# Mutating an antibody Fv against an SCP2 domain-containing protein

The target was an SCP2 domain-containing protein from the TACK group.

Target sequence (residues cited without a prefix): MSSFEALDGIVKKVQSNPGLLQEFRKFSGKIFQFSLKEGDAFHLSIGPDGTPMLERGNHQSPSATITASDSALVDILTGKADAVQSFFMGKVKVSGDLMSVQGLVNLLKKIR

Starting Fv (heavy chain H: and light chain L:, each numbered sequentially): VH: QVQLVQSGAEVKKPGASVKVSCKASGYTITEYFMHWVRQAPGQGLEWMGEILPGNGGTNYNEKFKSRVTMTRDTSTSTVYMELSSLRSEDTAVYYCARSVLFGIFDLWGQGTTVTVSS VL: DIQMTQSPSSLSASVGDRVTITCRASQGIDNYLAWYQQKPGKAPKLLIYSASSLFTGVPSRFSGSGSGTDFTFTISSLQPEDIATYYCQQFYDSSFTFGQGTKLEIK

Predicted starting complex, target first:
């Protein structure tokens, strides 16, 4: 299972859950770019109503960029690795709007 | 080599303002949060707020929100904390501290003593 | 705000003793807890993050455990240089609250 597939599963859960959609509204207009050491880049865009959309490729103007290997990101998204520890160990790097990334991490752990 | 160096001690009267500086060296300040934590004499640690120097965004503890302002000058790698309408209970050591993400403070300044006396 | 309560407020122990300090959160905070050491007249230093992960360069006699609301900090064999005040601190939400501190003395 790739990190794109793991995140797509979470995105679909949010799209089908009105309560989670409402929580994602705080990220309205934010774009989270994922830059993989192996594999194709992808980005998560949050619409005005909180709807997350996952697309392959690079966005021209992301709010934040998350850089990791595919396996490190899968481990975080599936709960096999702690996100905070992964950042501290240098397995994940983040640039740009760090406050939004912190908020996204906190919300994603509620979803599992 | 990586360090935070704060401005010197301050003595102020009630009602005045104080502005404490925190200069970072050995790392790029736009890649980290900067936090301010104070400690009154014989008391514990109290988080005051944070700034993200890369965009100037701030998040303040509600207790201080009306009196605190945090700013930065990225050209000098310096963050500032200004506390206005000082009271005697604001007498404390004020620390700057950094974090990558979340509030895990892995590097601290030496502290700045602010004394507020009538 | 999430309140952090440490116990005890102070303690005295002998060199070589096992020392235990507890920290309780007013709500669940998963493993989002850090421990700091502050020696007299000095800034705090990070010892442990994520409840149990030892920060770089911290001696292995320091350890932490717990999740949810109840957390424990342990020094397996107390050394003279461990005289300090110890603080827990939550980073679960953006209030970043500290415990009131535990003052440790060598008797």
């Amino acid at each position: 299972m790739s990190s794109f597939e793991a995140l797509d599963g979470i995105v679909k859960k949010v799209q089908s859950n009105p309560g989670l959609l409402q929580e994602f509204r705080k990220f309205s207009g934010k774009i989270f770019q994922f830059s993989l050491k192996e594999g194709d880049a992808f980005h998560l865009s949050i619409g005005p109503d909180g709807t997350p959309m996952l697309e392959r490729g690079n966005h021209q103007s992301p709010s934040a960029t998350i850089t990791a290997s595919d396996s490190a990101l899968v481990d975080i998204l599936t709960g096999k690795a702690d996100a905070v520890q992964s950042f501290f160990m240098g397995k994940v790097k983040v640039s740009g709007d760090l406050m939004s990334v912190q908020g996204l991490v906190n919300l994603l752990k509620k979803i599992r | 080599q990586v360090q935070l160096v704060q401005s010197g001690a301050e003595v102020k009267k009630p009602g005045a303002s104080v502005k404490v500086s925190c200069k970072a060296s050995g790392y790029t300040i736009t890649e980290y949060f900067m936090h301010w934590v104070r400690q009154a004499p014989g008391q514990g640690l109290e988080w005051m707020g944070e700034i993200l120097p890369g965009n100037g965004g701030t998040n303040y503890n509600e207790k201080f929100k009306s009196r605190v302002t945090m700013t930065r000058d990225t050209s000098t790698s310096t963050v500032y904390m200004e506390l206005s309408s000082l009271r005697s209970e604001d007498t404390a050591v004020y620390y700057c501290a950094r974090s990558v993400l979340f509030g895990i403070f892995d590097l601290w300044g030496q502290g700045t003593t602010v004394t507020v006396s009538s | 705000d999430i309140q952090m309560t440490q116990s005890p407020s102070s303690l005295s122990a002998s060199v070589g003793d096992r020392v235990t300090i507890t920290c309780r959160a007013s709500q669940g905070i998963d493993n989002y807890l850090a421990w700091y050491q502050q020696k007299p007249g000095k800034a705090p230093k990070l010892l442990i993050y994520s409840a149990s992960s030892l920060f770089t360069g911290v001696p292995s006699r320091f350890s932490g455990s717990g999740s949810g609301t109840d957390f424990t900090f342990t020094i397996s064999s107390l050394q003279p240089e461990d005289i300090a005040t110890y603080y827990c601190q939550q980073f679960y939400d953006s209030s970043f609250t500290f415990g009131q501190g535990t003052k440790l003395e060598i008797k």

All structures and binding effects described here were computed, and none was measured.

## 1. Mutations at H:101 and L:32

H:Leu101Glu in CDR-H3 and L:Tyr32Thr in CDR-L1 likely made the binder looser than the parent, at this stage the starting design. The pair replaced a hydrophobic side chain with an acid and an aromatic ring with a small polar group. Neither Fv could be placed reliably on the target, so contacts offered no explanation.

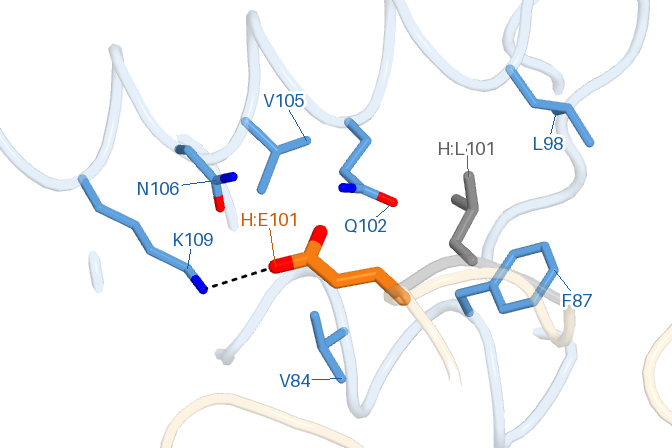
H:Leu101Glu beside target Val84, Phe87, Leu98, Gln102, Val105, Asn106 and Lys109, with the old side chain gray, the new one orange and target residues blue. Only one of the repeated predictions is pictured each time, with dashes for its possible hydrogen bonds; the text counts only contacts that most of the models share.

## 2. Mutations at H:101, L:30 and L:55

With H:Leu101Thr, L:Asp30Trp in CDR-L1 and L:Phe55Met in CDR-L2, engagement with the target likely faded. Threonine made CDR-H3 more polar, tryptophan put bulk in place of a charge, and methionine exchanged a rigid ring for a flexible chain. The binding mode remained uncertain, and the parent was kept.

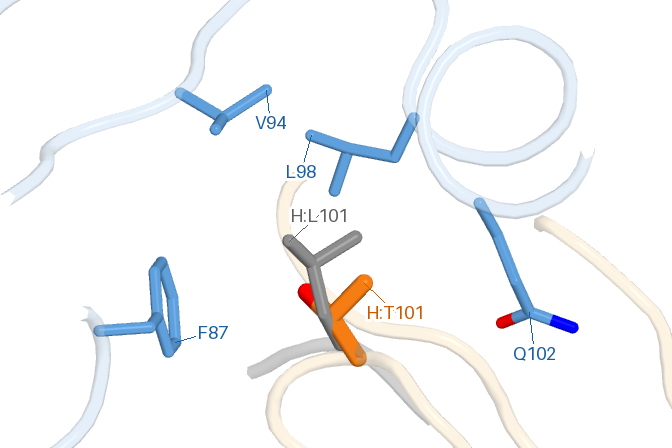
H:Leu101Thr with target Phe87, Val94, Leu98 and Gln102.

## 3. Mutations at H:101 and L:32

The predicted effect of H:Leu101Lys and L:Tyr32Gln on affinity was detrimental. A positive charge at H:101 thus accompanied a loss, as a negative one had. Both rounds also removed the L:Tyr32 ring, however, and without a dependable model of the complex the two positions could not be separated.

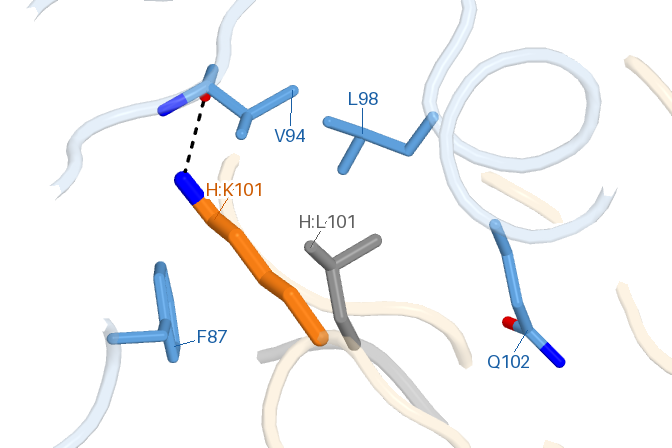
H:Leu101Lys with target Phe87, Val94, Leu98 and Gln102.

## 4. Mutations at H:102 and L:55

H:Phe102Leu in CDR-H3 and L:Phe55Leu likely weakened binding relative to the parent. Both mutations kept a hydrophobic side chain but gave up a flat aromatic face. This suggested that shape or size mattered at one site at least, although no trustworthy contacts were available to test the idea.

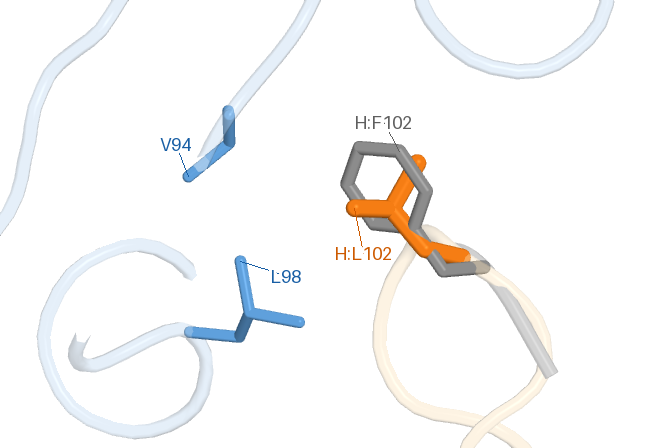
H:Phe102Leu with target Val94 and Leu98, the parent laid onto the variant's pose.

## 5. Mutations at H:33 and L:30

The variant carrying H:Phe33Asn in CDR-H1 and L:Asp30Gly likely engaged the target less well. Asparagine offered a polar amide in place of nonpolar surface, while glycine removed a charge and allowed the backbone more freedom. The Fv's position was still unresolved, leaving the cause open.

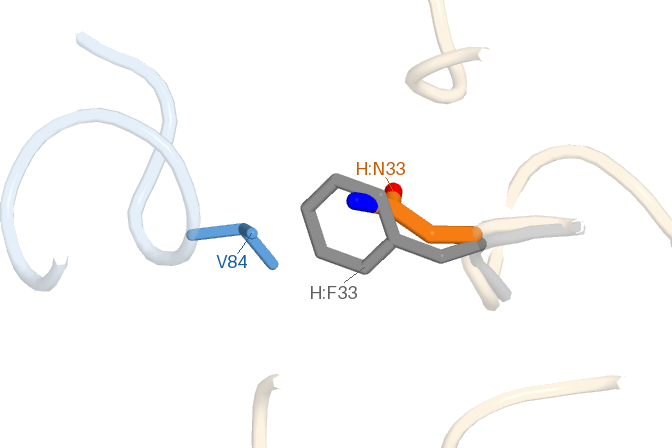
H:Phe33Asn with target Val84, the parent laid onto the variant's pose.

## 6. Mutations at H:31 and H:104

For H:Glu31Ser in CDR-H1 and H:Ile104Gly in CDR-H3, the expected effect on affinity was unfavorable. Replacing isoleucine with glycine removes a branched hydrophobic group and can make a loop floppier. Either consequence might have been costly, as might the lost acid, but the models were too uncertain to say.

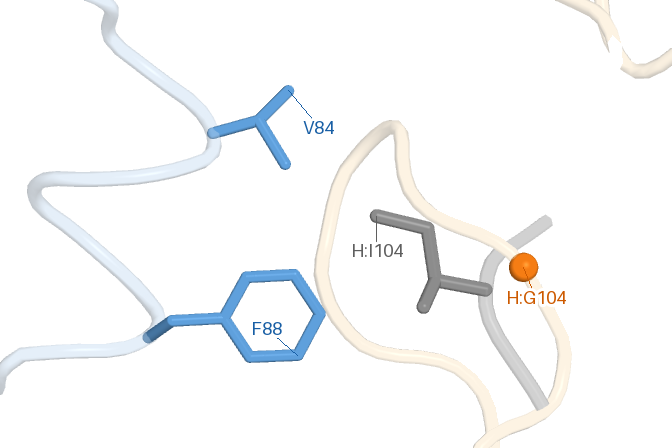
H:Ile104Gly with target Val84 and Phe88.

## 7. Mutations at H:52, L:31 and L:50

H:Leu52Trp in CDR-H2, L:Asn31Ser in CDR-L1 and L:Ser50Asn in CDR-L2 likely produced a looser binder than the parent. The heavy chain gained a large indole ring, and the light chain exchanged small polar groups. No credible interface emerged from which to interpret the loss.

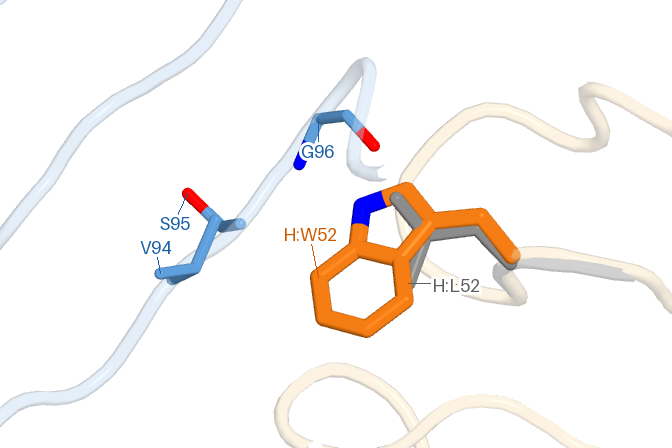
H:Leu52Trp with target Val94, Ser95 and Gly96, the parent laid onto the variant's pose.

## 8. Mutations at H:31 and L:96

With H:Glu31Asp and L:Phe96Tyr in CDR-L3, engagement likely remained about steady. Both changes were conservative, one shortening an acid and the other adding a hydroxyl to a ring. The pair appeared to be tolerated, but it did not settle the binding mode and was not carried forward.

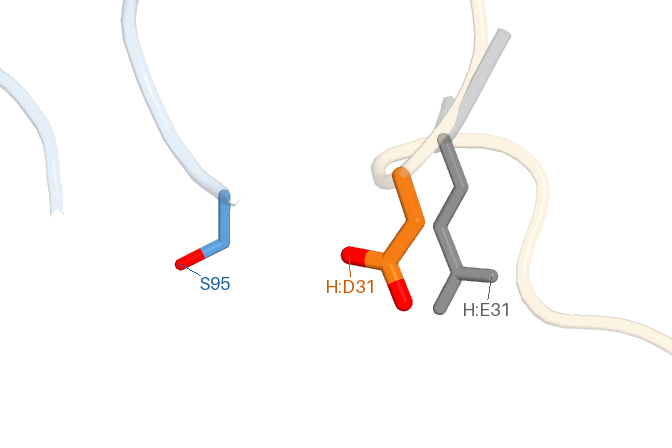
H:Glu31Asp with target Ser95.

## 9. Mutations at L:49 and L:92

The computed effect on affinity of L:Tyr49Ser in the framework and L:Tyr92Ser in CDR-L3 was detrimental. Each site kept a hydroxyl but lost its ring, and with it most of its reach. Reduced packing surface was a plausible cause, though no reliable contacts supported it.

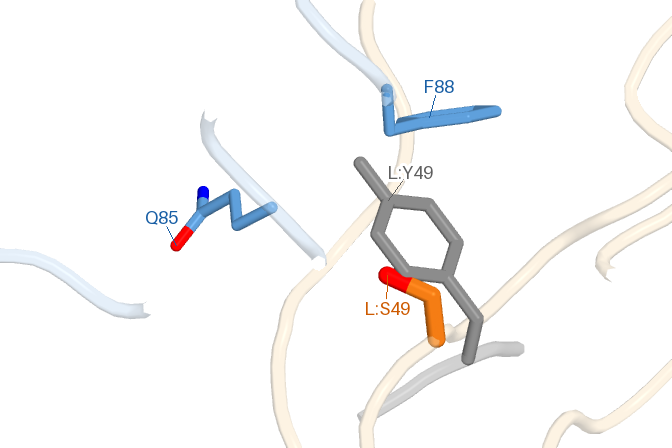
L:Tyr49Ser with target Gln85 and Phe88.

## 10. Mutations at H:101 and L:49

H:Leu101Asp and L:Tyr49Phe likely loosened binding compared with the parent. The light-chain change removed only a hydroxyl, whereas aspartate again put a charge at H:101. The earlier losses made that charge the more probable cause, but the pose stayed ambiguous and neither mutation was tested alone.

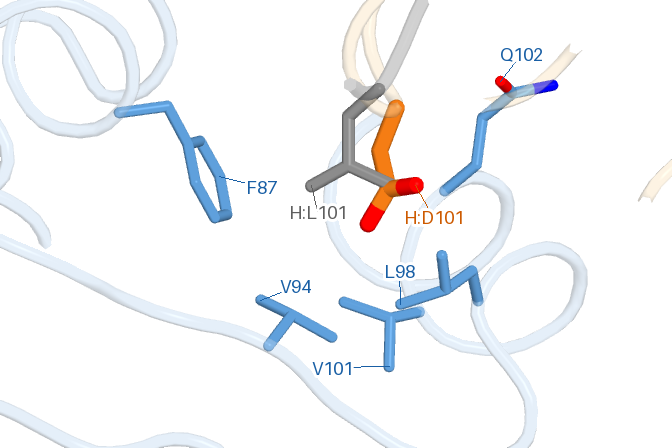
H:Leu101Asp with target Phe87, Val94, Leu98, Val101 and Gln102.

## 11. Mutations at H:31, H:101 and L:91

Under H:Glu31Trp, H:Leu101Tyr and L:Phe91Ile in CDR-L3, the Fv's hold on the target likely weakened. The heavy chain acquired bulky aromatics while the light chain lost one. Adding ring surface at these heavy-chain sites was not enough in this combination, for reasons the poorly defined complex could not reveal.

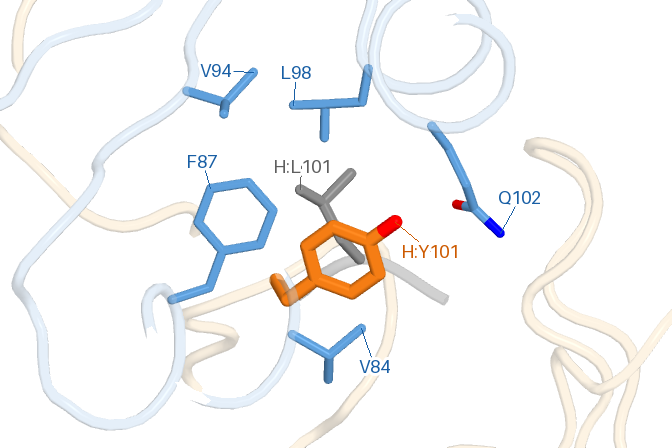
H:Leu101Tyr with target Val84, Phe87, Val94, Leu98 and Gln102.

## 12. Mutations at H:102 and L:53

The predicted effect of H:Phe102Val and L:Ser53Leu in CDR-L2 was to lower affinity. As in round 4, a smaller aliphatic residue at H:102 accompanied a loss, hinting that the ring was useful. The docking remained doubtful, and the starting design continued as the parent.

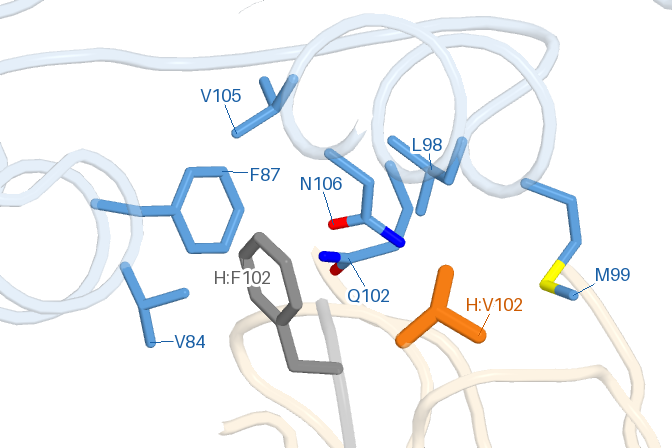
H:Phe102Val with target Val84, Phe87, Leu98, Met99, Gln102, Val105 and Asn106.

## 13. Mutations at H:100, H:101 and L:96

H:Val100His and H:Leu101Val in CDR-H3, together with L:Phe96Tyr, likely made the binder far tighter than the parent. The Fv now adopted a well-defined position on the target's helices. H:His100 lay against Phe87, and H:Val101 packed against target Leu98, Val101 and Gln102. The new hydroxyl of L:Tyr96 supplied a hydrogen-bonding group that phenylalanine lacked, and the residue bonded to Gln102.

The largely nonpolar surroundings of H:101 suggested why charged residues, threonine and bulky tyrosine might have fitted poorly, and compact valine may have suited them better than leucine. L:Phe96Tyr had brought no evident gain in round 8, so it may have depended on the CDR-H3 changes. No single mutation could be credited, and all three passed into the new parent.

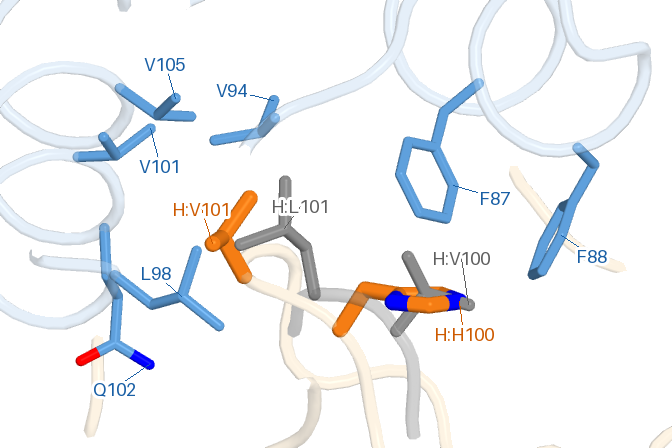
H:Leu101Val and H:Val100His with target Phe87, Phe88, Val94, Leu98, Val101, Gln102 and Val105.

## 14. Mutations at H:57, H:100 and L:31

With H:Gly57Tyr in CDR-H2, the reversion H:His100Val and L:Asn31Lys, engagement likely fell sharply. In the parent, H:Gly57 had grazed Met99, H:His100 had rested on Phe87, and L:Asn31 had hydrogen-bonded to Asp82. The variant could no longer be positioned with any certainty.

Valine may have been unable to replace the histidine ring against Phe87, or tyrosine may have crowded a site previously occupied by glycine. The hydrogen-bonding asparagine was removed at the same time, so the cause was not isolated. The parent was retained.

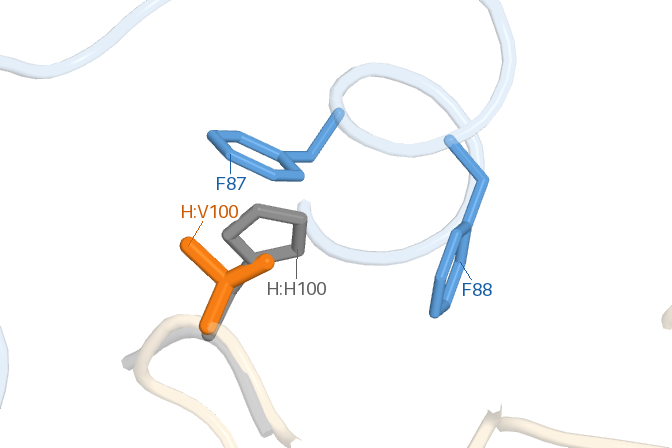
H:His100Val with target Phe87 and Phe88.

## 15. Mutations at H:104 and L:31

The expected effect of H:Ile104Val and L:Asn31Lys on affinity was beneficial. H:Ile104 had packed against Val84, whereas the shorter valine met Phe88. Unlike the glycine of round 6, valine preserved a branched hydrophobic side chain, and the small trim may have eased the loop's fit against this helix.

L:Lys31 gave up the hydrogen bond to Asp82 and only brushed that residue, so the gain could not be attributed to a salt bridge. Its tolerance here pointed to the heavy-chain mutations as the likelier cause of the loss in round 14. Both changes were carried forward.

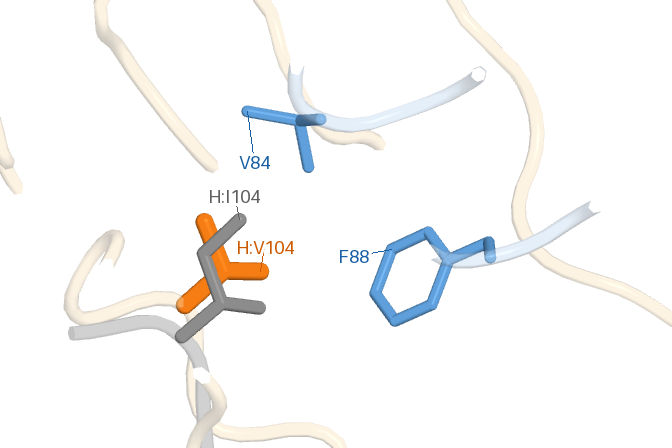
H:Ile104Val with target Val84 and Phe88.

## 16. Mutations at L:30 and L:92

L:Asp30Glu and L:Tyr92Asp likely made the binder far looser than the parent. Glutamate at L:30 preserved the salt bridge that aspartate had made with Arg112. L:Asp92 kept the backbone hydrogen bond to Lys109 but lost the tyrosine's packing against that residue. Nearby, the hydrogen bond from L:Ser94 to Asn106 also disappeared.

These changes implicated L:92, in keeping with the loss that accompanied serine there in round 9. Lysine has a long hydrocarbon stem, and covering it with a ring appeared to be worth more than offering an opposite charge. Neither mutation was kept.

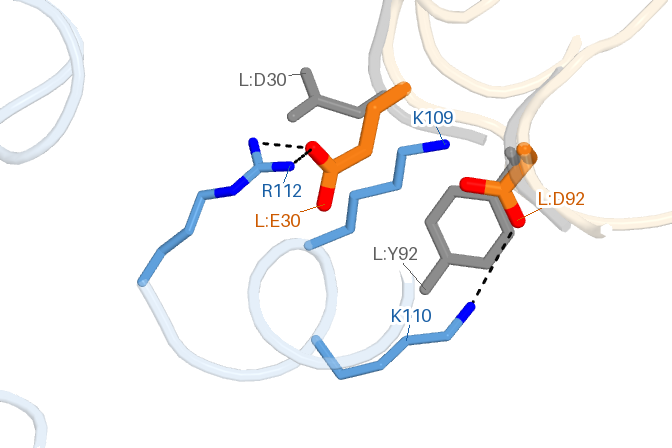
L:Tyr92Asp and L:Asp30Glu with target Lys109, Lys110 and Arg112.

## 17. Mutations at H:102, L:32 and L:55

The variant with H:Phe102Glu, L:Tyr32Gly and L:Phe55Pro likely lost much of its engagement with the target. In the parent, H:Phe102 had nestled among Ala83, Val84, Phe87 and Val105, L:Tyr32 had leaned on Lys109, and L:Phe55 had met Phe88. With these rings gone, the complex had no dependable geometry.

Glutamate would be costly to bury in so nonpolar a site, glycine offered no side chain, and proline constrained the backbone. Their separate contributions were unknown, but earlier replacements of each ring had also accompanied predicted losses. The parent stood.

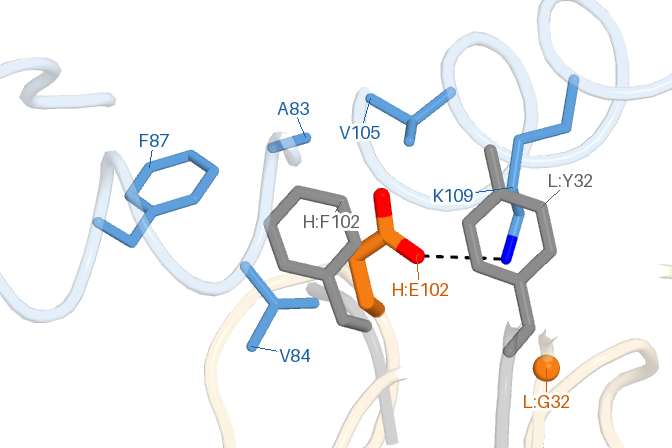
H:Phe102Glu and L:Tyr32Gly with target Ala83, Val84, Phe87, Val105 and Lys109.

## 18. Mutations at H:52 and L:49

For H:Leu52Asp and L:Tyr49Phe, the predicted effect on affinity was favorable. H:Leu52 had packed against Leu98 and Met99. Aspartate stayed against Leu98 and added a hydrogen bond to its backbone, although it brought a like charge close to Asp97. H:Asn59 now contacted Met99, while H:His100 gained Phe88 and H:Phe102 gained Lys109.

L:Phe49 packed against Val84, Gln85 and Phe88 just as tyrosine had, suggesting that the hydroxyl was dispensable and that the loss in round 10 owed more to H:Leu101Asp. The new hydrogen bond and wider packing may have outweighed the repulsion, but neither mutation was isolated. Both were retained.

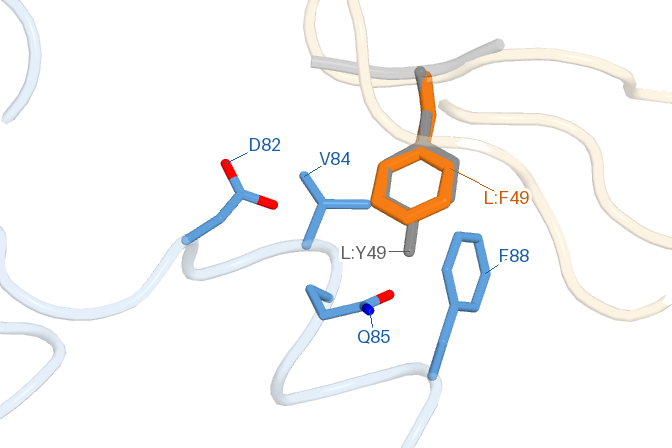
L:Tyr49Phe with target Asp82, Val84, Gln85 and Phe88.

## The resulting design and the target's preferences

The best design was that of round 18, which had a confidently modelled interface and was predicted to bind far better than the starting Fv. It carried H:Leu52Asp, H:Val100His, H:Leu101Val, H:Ile104Val, L:Asn31Lys, L:Tyr49Phe and L:Phe96Tyr.

Final sequence: VH: QVQLVQSGAEVKKPGASVKVSCKASGYTITEYFMHWVRQAPGQGLEWMGEIDPGNGGTNYNEKFKSRVTMTRDTSTSTVYMELSSLRSEDTAVYYCARSHVFGVFDLWGQGTTVTVSS VL: DIQMTQSPSSLSASVGDRVTITCRASQGIDKYLAWYQQKPGKAPKLLIFSASSLFTGVPSRFSGSGSGTDFTFTISSLQPEDIATYYCQQFYDSSYTFGQGTKLEIK

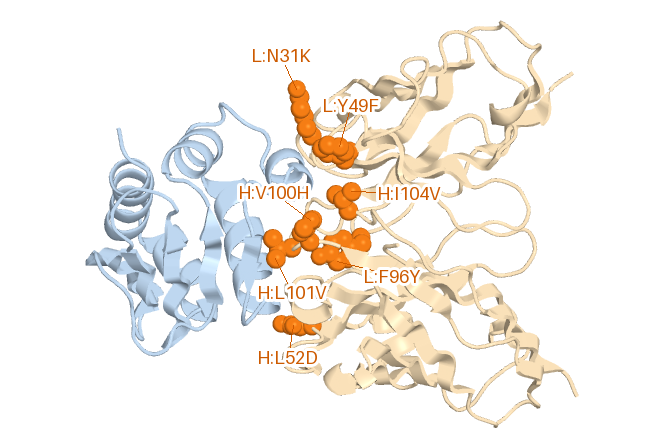
The whole final complex, with the target pale blue, the binder pale orange and side chains that differ from the start as orange spheres.

The predictions favored a binder that covered the hydrophobic helical surface around Val84, Phe87, Phe88, Leu98 and Val105. CDR-H3 supplied the center, with a histidine ring at H:100, compact valines at H:101 and H:104, and phenylalanine at H:102. Aromatics surrounded it: H:Phe33 on Leu98, Met99 and Gln102, L:Phe49 and L:Phe55 on Phe88, L:Phe91 on Val84, and L:Tyr32 and L:Tyr92 on Lys109.

Polar groups were favored where they had a hydrogen-bonding partner. H:Glu50, L:Ser94 and L:Tyr96 converged on Gln102, with L:Ser94 also reaching Asn106. L:Ser50 bonded to Asp82, H:Asp52 to the Leu98 backbone, and L:Phe91 and L:Tyr92 made backbone hydrogen bonds with Lys109.

Since every round combined mutations, preferences at single positions remained inferences. On that evidence, the predictions argued against charge at H:101 or H:102, a bulky ring at H:101, glycine at H:104, and removing the aromatic rings around the center, even for an acid facing Lys109.